A nanobody must grip a flat, mixed patch on a nucleotidyltransferase family protein from Actinomycetes. The heart of the patch is greasy, a run of leucines and an isoleucine that offers little but shape and water-shedding surface. Around it stand acidic side chains on one side and several arginines on others, so a charge that suits one edge may be repelled at the next. The binder has to cover the grease and match the charges. Everything said here about structure and binding comes from a computer model's predictions; none of it has been observed in an experiment.

Target sequence: MSYREVLRMLLAELGQVSEPWVISGSAALALHGLPVTPADIDVESTAAGAGAIGVRLSAFEIQPVRFSGTILLRSHFGRFLVGGMPVEVIGDLRIRGRHGWSEPFGAGRAAVRVQTEFGPVPVAARDALAAQYAALGRPDRARLVSGEGPR

Starting nanobody, the first parent: QVQLVESGGGLVQAGGSLRLSCAASESTSSLYAVGWFRQAPGPEREFVATIRGSDGATYYRNSVKGRFTISRDNAKNTVYLQMNNMKPEDTAVYYCAALKLDEGRPGSRTLYWGQGTQVTVSS

Structure prediction before any mutation:
């Protein structure tokens, strides 16, 4: 399936999730109009939201949503296979910087609604994506996404 | 598959120094992070130090700051841990660990481990 057909399925499954969530990653870049073709979909939320999403997606589960804290990254994280496409669910992502752990990335940060053929989709705002890329040590991606684009 | 090969472990007297090396099968500048964990007899591996691939930023467990230094030689894809003023509490098996992010995505992370090298600090 294309990422847009998988997105349609996700919107249907996640319509009842009360916790805030957003599309992130390369699918968010594509939805903002950047020239990428996503091979997967990232869904970011709070820890509680990631858990709720994991329940909704349990029929597609590869790896259940659980806390994972490793080198310089920690989050709740789960993996799913929806229509043959990887879908990753991330809750309360924190990234270690030089001065300590970041505040959580995710749906508590600024989001925008992007209109699609399936209706409005909650997508991580470009400045939130830029902050995440910068924290991951990707300043080129952060500049690309932060909106030195057309005016 | 990232392969990690540790070397440099051994026996050292308290107050002495030892240098560990970790040779990686992939570029140490393109792996998200490469670093060291240690495991004493007991339940868990504890974080010691890491170096971020993209910019070389270093991070340390508080108990080793000022005594241990992590560094790298990207031409050799090798990360080093210089351990000075060693204490008996530093005795452990030291593991090199590398974190790889597929396409730079935090959700597509894979953690690789070396086989470990024994470090013993005698009093």
């Amino acid at each position: 399936m294309s990422y847009r057909e998988v997105l349609r399925m996700l919107l249907a499954e996640l319509g009842q999730v009360s916790e805030p969530w957003v599309i992130s990653g390369s699918a968010a870049l594509a939805l903002h109009g950047l020239p990428v073709t996503p091979a997967d979909i990232d869904v970011e939320s709070t820890a509680a939201g990631a858990g709720a999403i994991g329940v909704r997606l349990s029929a597609f589960e590869i790896q259940p949503v659980r806390f994972s804290g490793t080198i310089l990254l920690r989050s709740h994280f789960g993996r799913f296979l929806v229509g043959g496409m990887p879908v990753e669910v991330i809750g309360d992502l924190r990234i270690r910087g030089r001065h300590g752990w970041s505040e959580p990335f995710g749906a508590g940060r600024a989001a925008v609604r992007v209109q699609t053929e399936f209706g409005p989709v909650p997508v991580a705002a470009r400045d939130a994506l830029a902050a995440q890329y910068a924290a991951l040590g990707r300043p080129d991606r952060a500049r690309l996404v932060s909106g030195e684009g057309p005016r | 598959q990232v392969q990690l090969v540790e070397s440099g472990g051994g026996l050292v007297q308290a107050g002495g120094s030892l240098r560990l090396s970790c040779a990686a099968s992939e570029s140490t500048s393109s792996l998200y992070a490469v670093g060291w964990f240690r495991q004493a007899p007991g339940p868990e591996r504890e974080f010691v130090a890491t170096i971020r691939g993209s910019d070389g930023a270093t991070y340390y467990r508080n108990s080793v700051k000022g005594r241990f230094t992590i560094s790298r030689d990207n031409a050799k894809n090798t990360v080093y841990l210089q351990m000075n003023n060693m204490k008996p509490e530093d005795t452990a098996v030291y593991y090199c660990a590398a974190l790889k992010l597929d396409e730079g995505r935090p959700g597509s992370r894979t953690l690789y481990w070396g086989q470990g090298t024994q470090v013993t600090v005698s009093s």

Residues are numbered sequentially along each chain. The nanobody's three variable loops are CDR1, CDR2 and CDR3.

The first design puts isoleucine in place of Leu101 and glutamic acid in place of Gly107, both in CDR3. It is predicted to bind far worse, so the parent stays. In the parent, Leu101 rests against the target's Leu73, while Gly107 lightly touches the target's Phe77, Glu88 and Ile90. Neither new side chain gets a reliable placement. A new acid near the target's Glu88 may be repelled, but the two swaps cannot be separated.

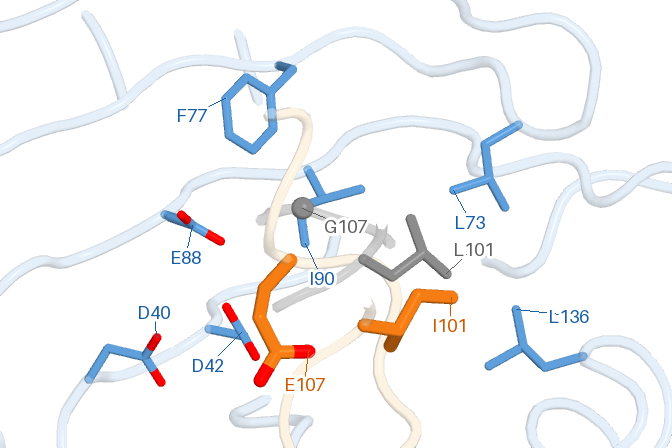
Glutamic acid in place of Gly107 and isoleucine in place of Leu101, near the target's Asp42, Leu73 and Glu88, with old side chains gray, new ones orange and target residues blue. In every panel, a dashed line is a polar contact in that particular model; the text follows the consensus of the predictions, so the two can differ.

Next comes alanine in place of Gly104, in CDR3. This design is expected to be a far weaker binder, and the parent is kept. Gly104 makes only light contact with the target's Leu136 and Arg138, and the model cannot place the alanine with confidence. Perhaps even one extra methyl group is too much bulk here.

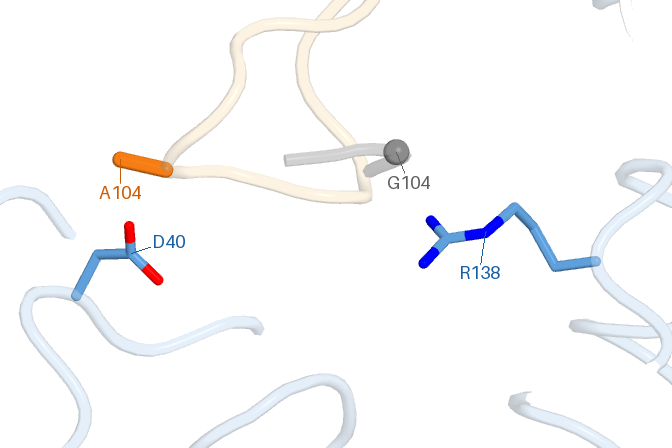
Alanine in place of Gly104, laid onto the parent's pose, near the target's Asp40 and Arg138.

Serine in place of Arg109, also in CDR3, is predicted to bind far worse; the parent is unchanged. Arg109 hydrogen-bonds to the target's Ser68, both side chain and backbone, and to Ser75. Serine is much shorter and uncharged, so it probably cannot keep that set of bonds, though its own position is uncertain.

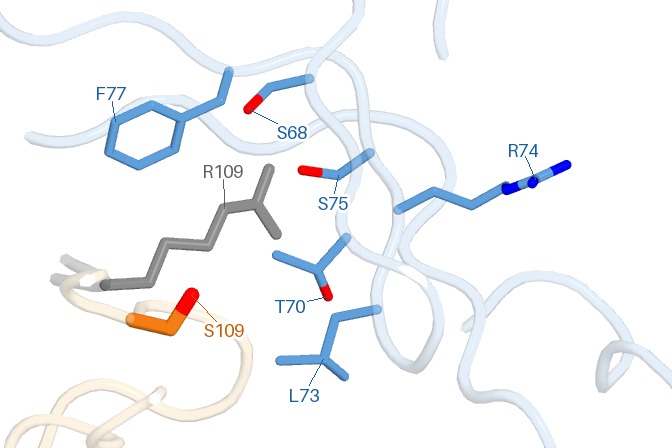
Serine in place of Arg109, near the target's Ser68, Arg74 and Ser75.

Phenylalanine in place of Gly107 is expected to be a weaker binder, and the parent holds. The new ring does find partners, resting against the target's Asp42, Glu44, Ile90, Leu93 and Gln132. Elsewhere, though, Leu99 leaves the target's Ile71, Arg105 loses its salt bridge with Asp42, and Pro106 leaves Leu93. The bulky ring's gains seem not to cover those losses.

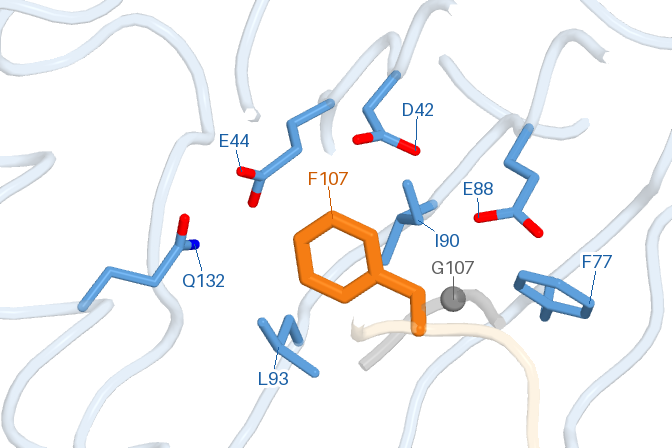
Phenylalanine in place of Gly107, near the target's Asp42, Glu44, Ile90 and Gln132.

In CDR1, isoleucine in place of Leu31 is predicted to bind worse, so the parent carries on. Leu31 has no steady contact with the target, and the isoleucine is not reliably placed either. The contacts do not explain this result.

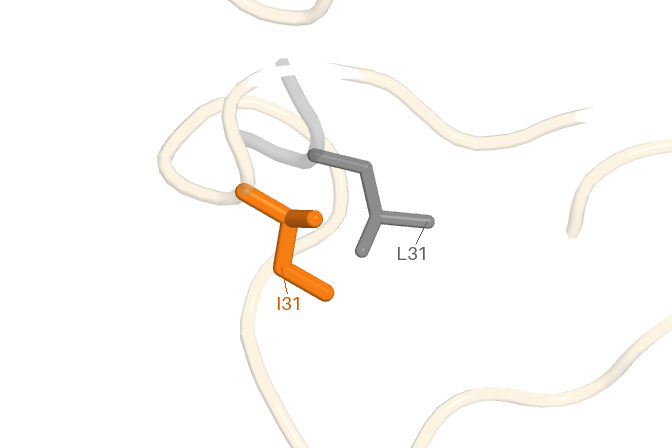
Isoleucine in place of Leu31, with no target residue close enough to be drawn.

Two CDR3 swaps come together next: arginine in place of Glu103 and lysine in place of Arg105. This design is predicted to bind better and becomes the new parent. Glu103 had only a light contact with the target's Arg138; Arg103 forms salt bridges with the target's Asp40 and Glu88, despite lying near the like-charged Arg79. Lys105 keeps the salt bridges to Asp40, Asp42 and Glu88 that Arg105 made. Exchanging an acid for a base beside target acids is a likely source of the gain, but the pair was not tested apart. There are costs too: Leu99 leaves Ile71, and Ser108 loses a hydrogen bond to Glu88.

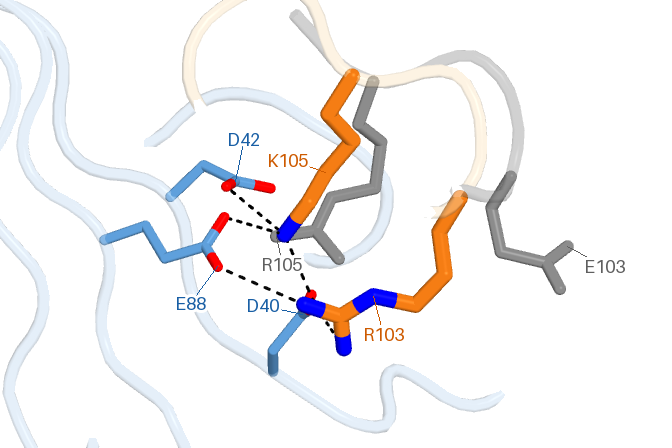
Lysine in place of Arg105 and arginine in place of Glu103, near the target's Asp40, Asp42 and Glu88.

On this new parent, tryptophan in place of Tyr32, in CDR1, is joined by glycine in place of Pro106, in CDR3. The design is expected to be a far weaker binder and is dropped. Tyr32 lies against the target's Leu72, Leu73 and Leu136, and Pro106 against Leu73, Leu93 and Leu136. Neither replacement is placed with confidence. Glycine has no side chain with which to cover leucines, which may contribute, but the larger tryptophan could equally be at fault.

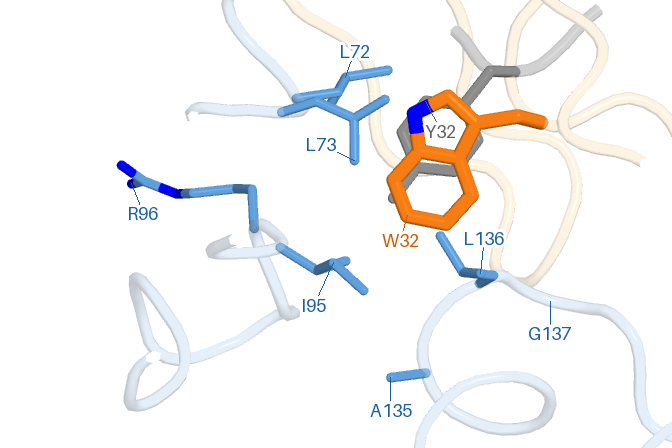
Tryptophan in place of Tyr32, near the target's Leu72, Leu73 and Leu136.

Aspartic acid in place of Tyr59, in CDR2, is predicted to bind far worse, and the parent remains. Tyr59 covers the target's Leu72 and Gly97. Asp59 instead forms a salt bridge with the target's Arg96, a sensible pairing of charges, yet it apparently does not repay the loss of the aromatic ring's contact with the leucine.

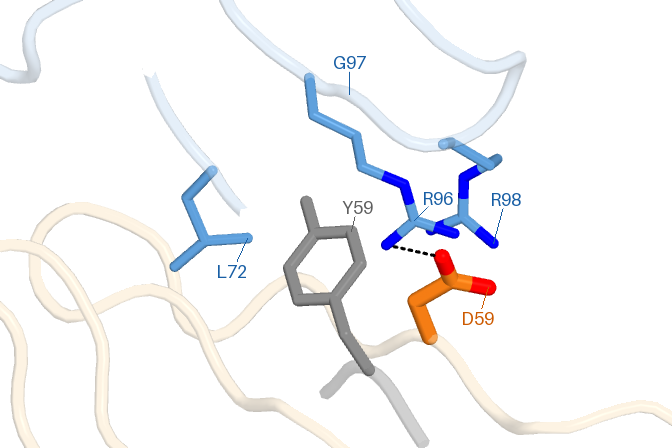
Aspartic acid in place of Tyr59, near the target's Leu72, Arg96 and Gly97.

Serine in place of Tyr32, this time alone, is expected to be a far weaker binder; the parent stands. The tyrosine's contact with the target's three leucines, 72, 73 and 136, has no dependable substitute in the model. Serine is probably too small and too polar to cover them.

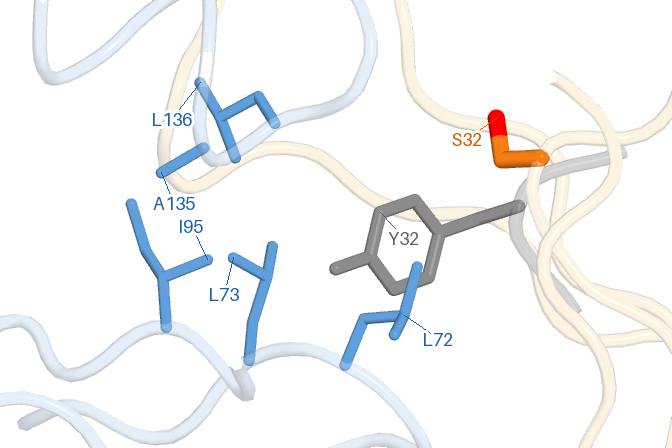
Serine in place of Tyr32, near the target's Leu72, Leu73 and Leu136.

Glutamine in place of Tyr32 is paired with lysine in place of Ala57, in CDR2. It is predicted to bind far worse, leaving the parent as it was. Glutamine has length but no ring to set against the same leucines. Ala57 only grazes the target's Arg98, where a lysine would bring like charge. Neither new side chain is confidently positioned, and the blame cannot be divided.

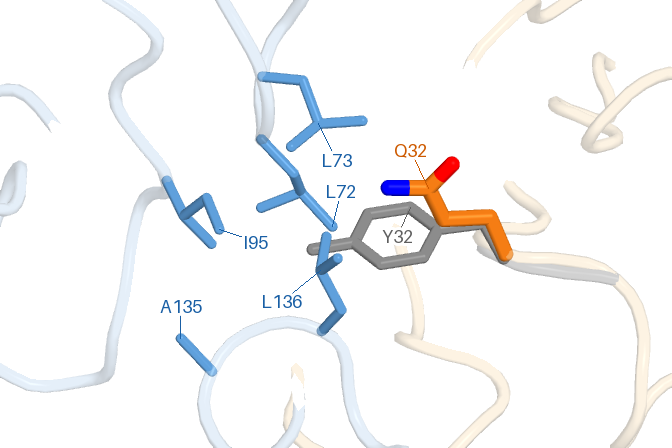
Glutamine in place of Tyr32, laid onto the parent's pose, near the target's Leu72, Leu73 and Leu136.

With serine in place of Gly104, the design is expected to be a far weaker binder, and the parent is retained. Ser104 still lightly touches the target's Arg138, and Ser108 gains a hydrogen bond to Glu88. Against that, Arg103 loses its salt bridge with Asp40, Arg109 leaves Leu73, and Ser54 leaves Gly137. A side chain at 104, even a small one, may disturb its neighbors.

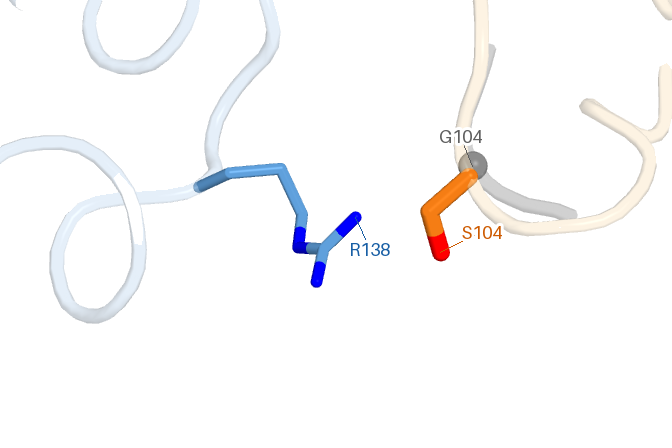
Serine in place of Gly104, near the target's Arg138.

Proline in place of Tyr32 is predicted to bind far worse, so the parent is not replaced. Proline is nonpolar, but it is smaller than tyrosine and has no aromatic ring, so it probably covers the target's leucines poorly. Its modelled position is unreliable.

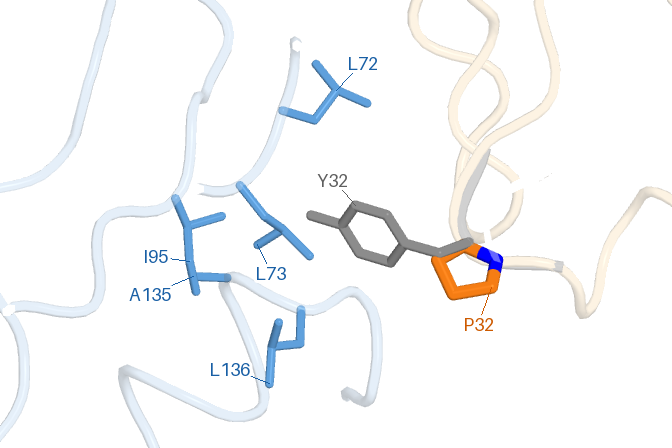
Proline in place of Tyr32, laid onto the parent's pose, near the target's Leu72, Leu73 and Leu136.

Arginine in place of Lys105 and tyrosine in place of Thr110, both in CDR3, make a design expected to be a weaker binder. The parent keeps its lysine and threonine. Arg105 holds the salt bridges with the target's Asp40 and Glu88 but loses the one with Asp42, which may matter. Tyr110 gains a hydrogen bond to the target's Arg79, where Thr110 had no steady contact. Which swap does the harm is unknown.

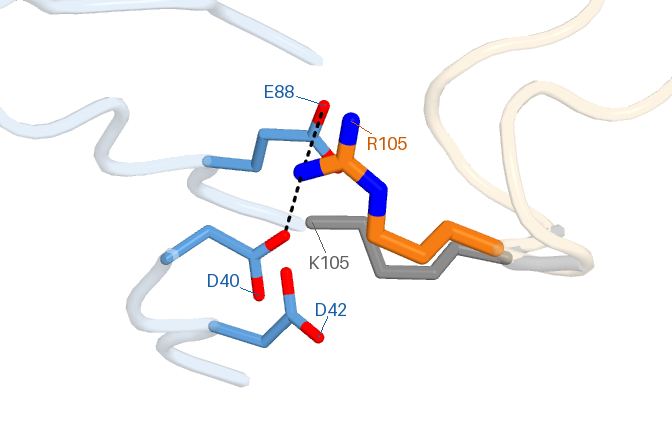
Arginine in place of Lys105, near the target's Asp40, Asp42 and Glu88.

Phenylalanine in place of Leu99, in CDR3, is predicted to bind far worse, and the parent persists. Both side chains rest against the target's Thr70, and Ser108 even gains a hydrogen bond to Glu88. The listed contacts give no reason for so large a drop.

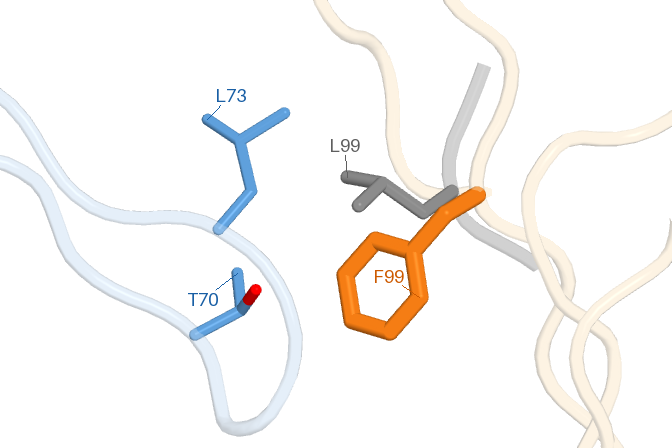
Phenylalanine in place of Leu99, near the target's Thr70 and Leu73.

Glutamic acid in place of the same Leu99 is predicted to bind better, and this design becomes the parent. Glu99 hydrogen-bonds to the target's Thr70 and to the backbone of Ile71 and Leu72, while also touching Thr70, Ile71 and Leu73. Leucine's side chain cannot form hydrogen bonds, so this new polar hold probably helps. Tyr32 and Arg52 also gain hydrogen bonds, to the backbone of the target's Leu136 and Ala135, while Ser54 loses its contact with Gly137.

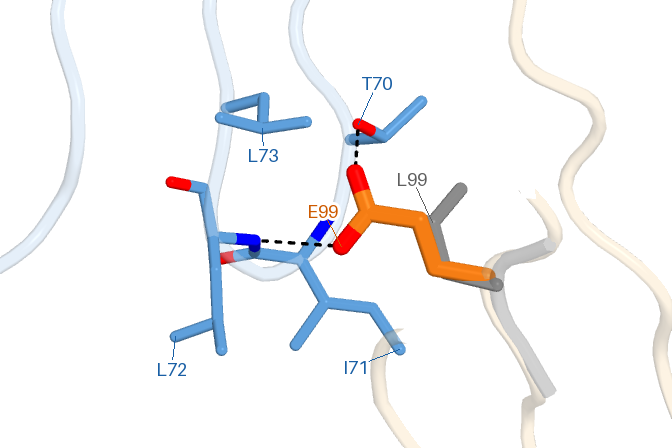
Glutamic acid in place of Leu99, near the target's Thr70, Ile71, Leu72 and Leu73.

Leucine in place of Asp55, in CDR2, and glutamic acid in place of Asp102, in CDR3, together are expected to be a weaker binder. The parent is kept. Asp102 forms a salt bridge with the target's Arg79, although the like-charged Glu88 is close; Glu102 has the same charge but no steady contact. Asp55 only brushes Gly137, and Leu55 does not hold even that. Losing the salt bridge is a plausible cause, not an isolated one.

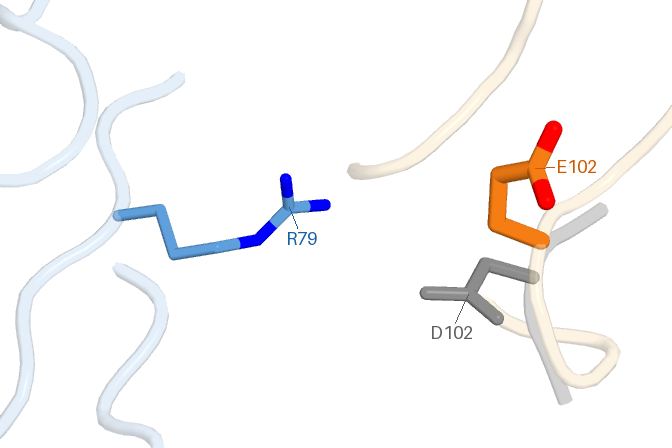
Glutamic acid in place of Asp102, near the target's Arg79.

Valine in place of Tyr32 together with serine in place of Gly104 is predicted to bind far worse, and the parent survives. Val32 keeps only a slight contact with the target's Leu72, losing Leu73, Leu136 and the hydrogen bond to Leu136's backbone. Ser104 loses the hydrogen bond that Gly104's backbone makes to Arg138. Valine is greasy but small, so it likely covers too little, though both swaps may share the damage.

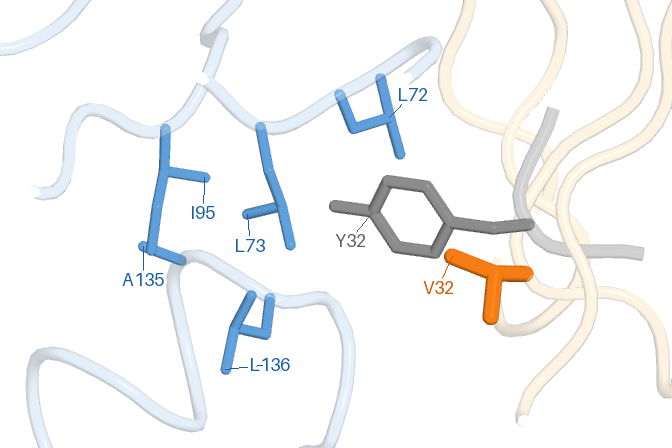
Valine in place of Tyr32, near the target's Leu72, Leu73 and Leu136.

The best design overall is therefore the parent carrying Glu99, Arg103 and Lys105, which is predicted to bind far better than the starting nanobody.

Final sequence: QVQLVESGGGLVQAGGSLRLSCAASESTSSLYAVGWFRQAPGPEREFVATIRGSDGATYYRNSVKGRFTISRDNAKNTVYLQMNNMKPEDTAVYYCAAEKLDRGKPGSRTLYWGQGTQVTVSS

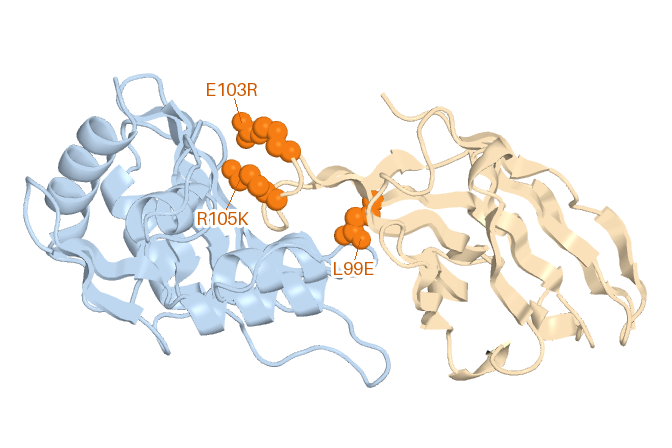
The whole final complex, target pale blue and binder pale orange, with the side chains that differ from the start as orange spheres.

What does this target want from a binder? The predictions favor a broad aromatic side chain over its leucines. Tyr32 is the clearest case: serine and proline each fail alone, and tryptophan, glutamine and valine fail in company. Tyr59 also looks better as an aromatic than as an acid. Facing the target's Asp40, Asp42 and Glu88, positions 103 and 105 suit basic side chains, with lysine at 105 favored only tentatively, since its swaps always came with others. Arg109 should stay long and able to hydrogen-bond, at least in preference to serine. Position 99 favors glutamic acid, which reaches the Thr70 to Leu72 stretch, over leucine, and leucine over phenylalanine. Asp102, opposite Arg79, seems worth keeping, on evidence from a paired swap.

The predictions also advise against adding side chains at Gly104, where alanine and serine each fail alone, and at Gly107, where phenylalanine does harm alone and glutamic acid does so in a pair. Leu31 is best left in place, though the contacts do not say why. The broader lesson is that a new contact is not a gain in itself: the salt bridge from Asp59 and the many neighbors of Phe107 both come with weaker predicted binding.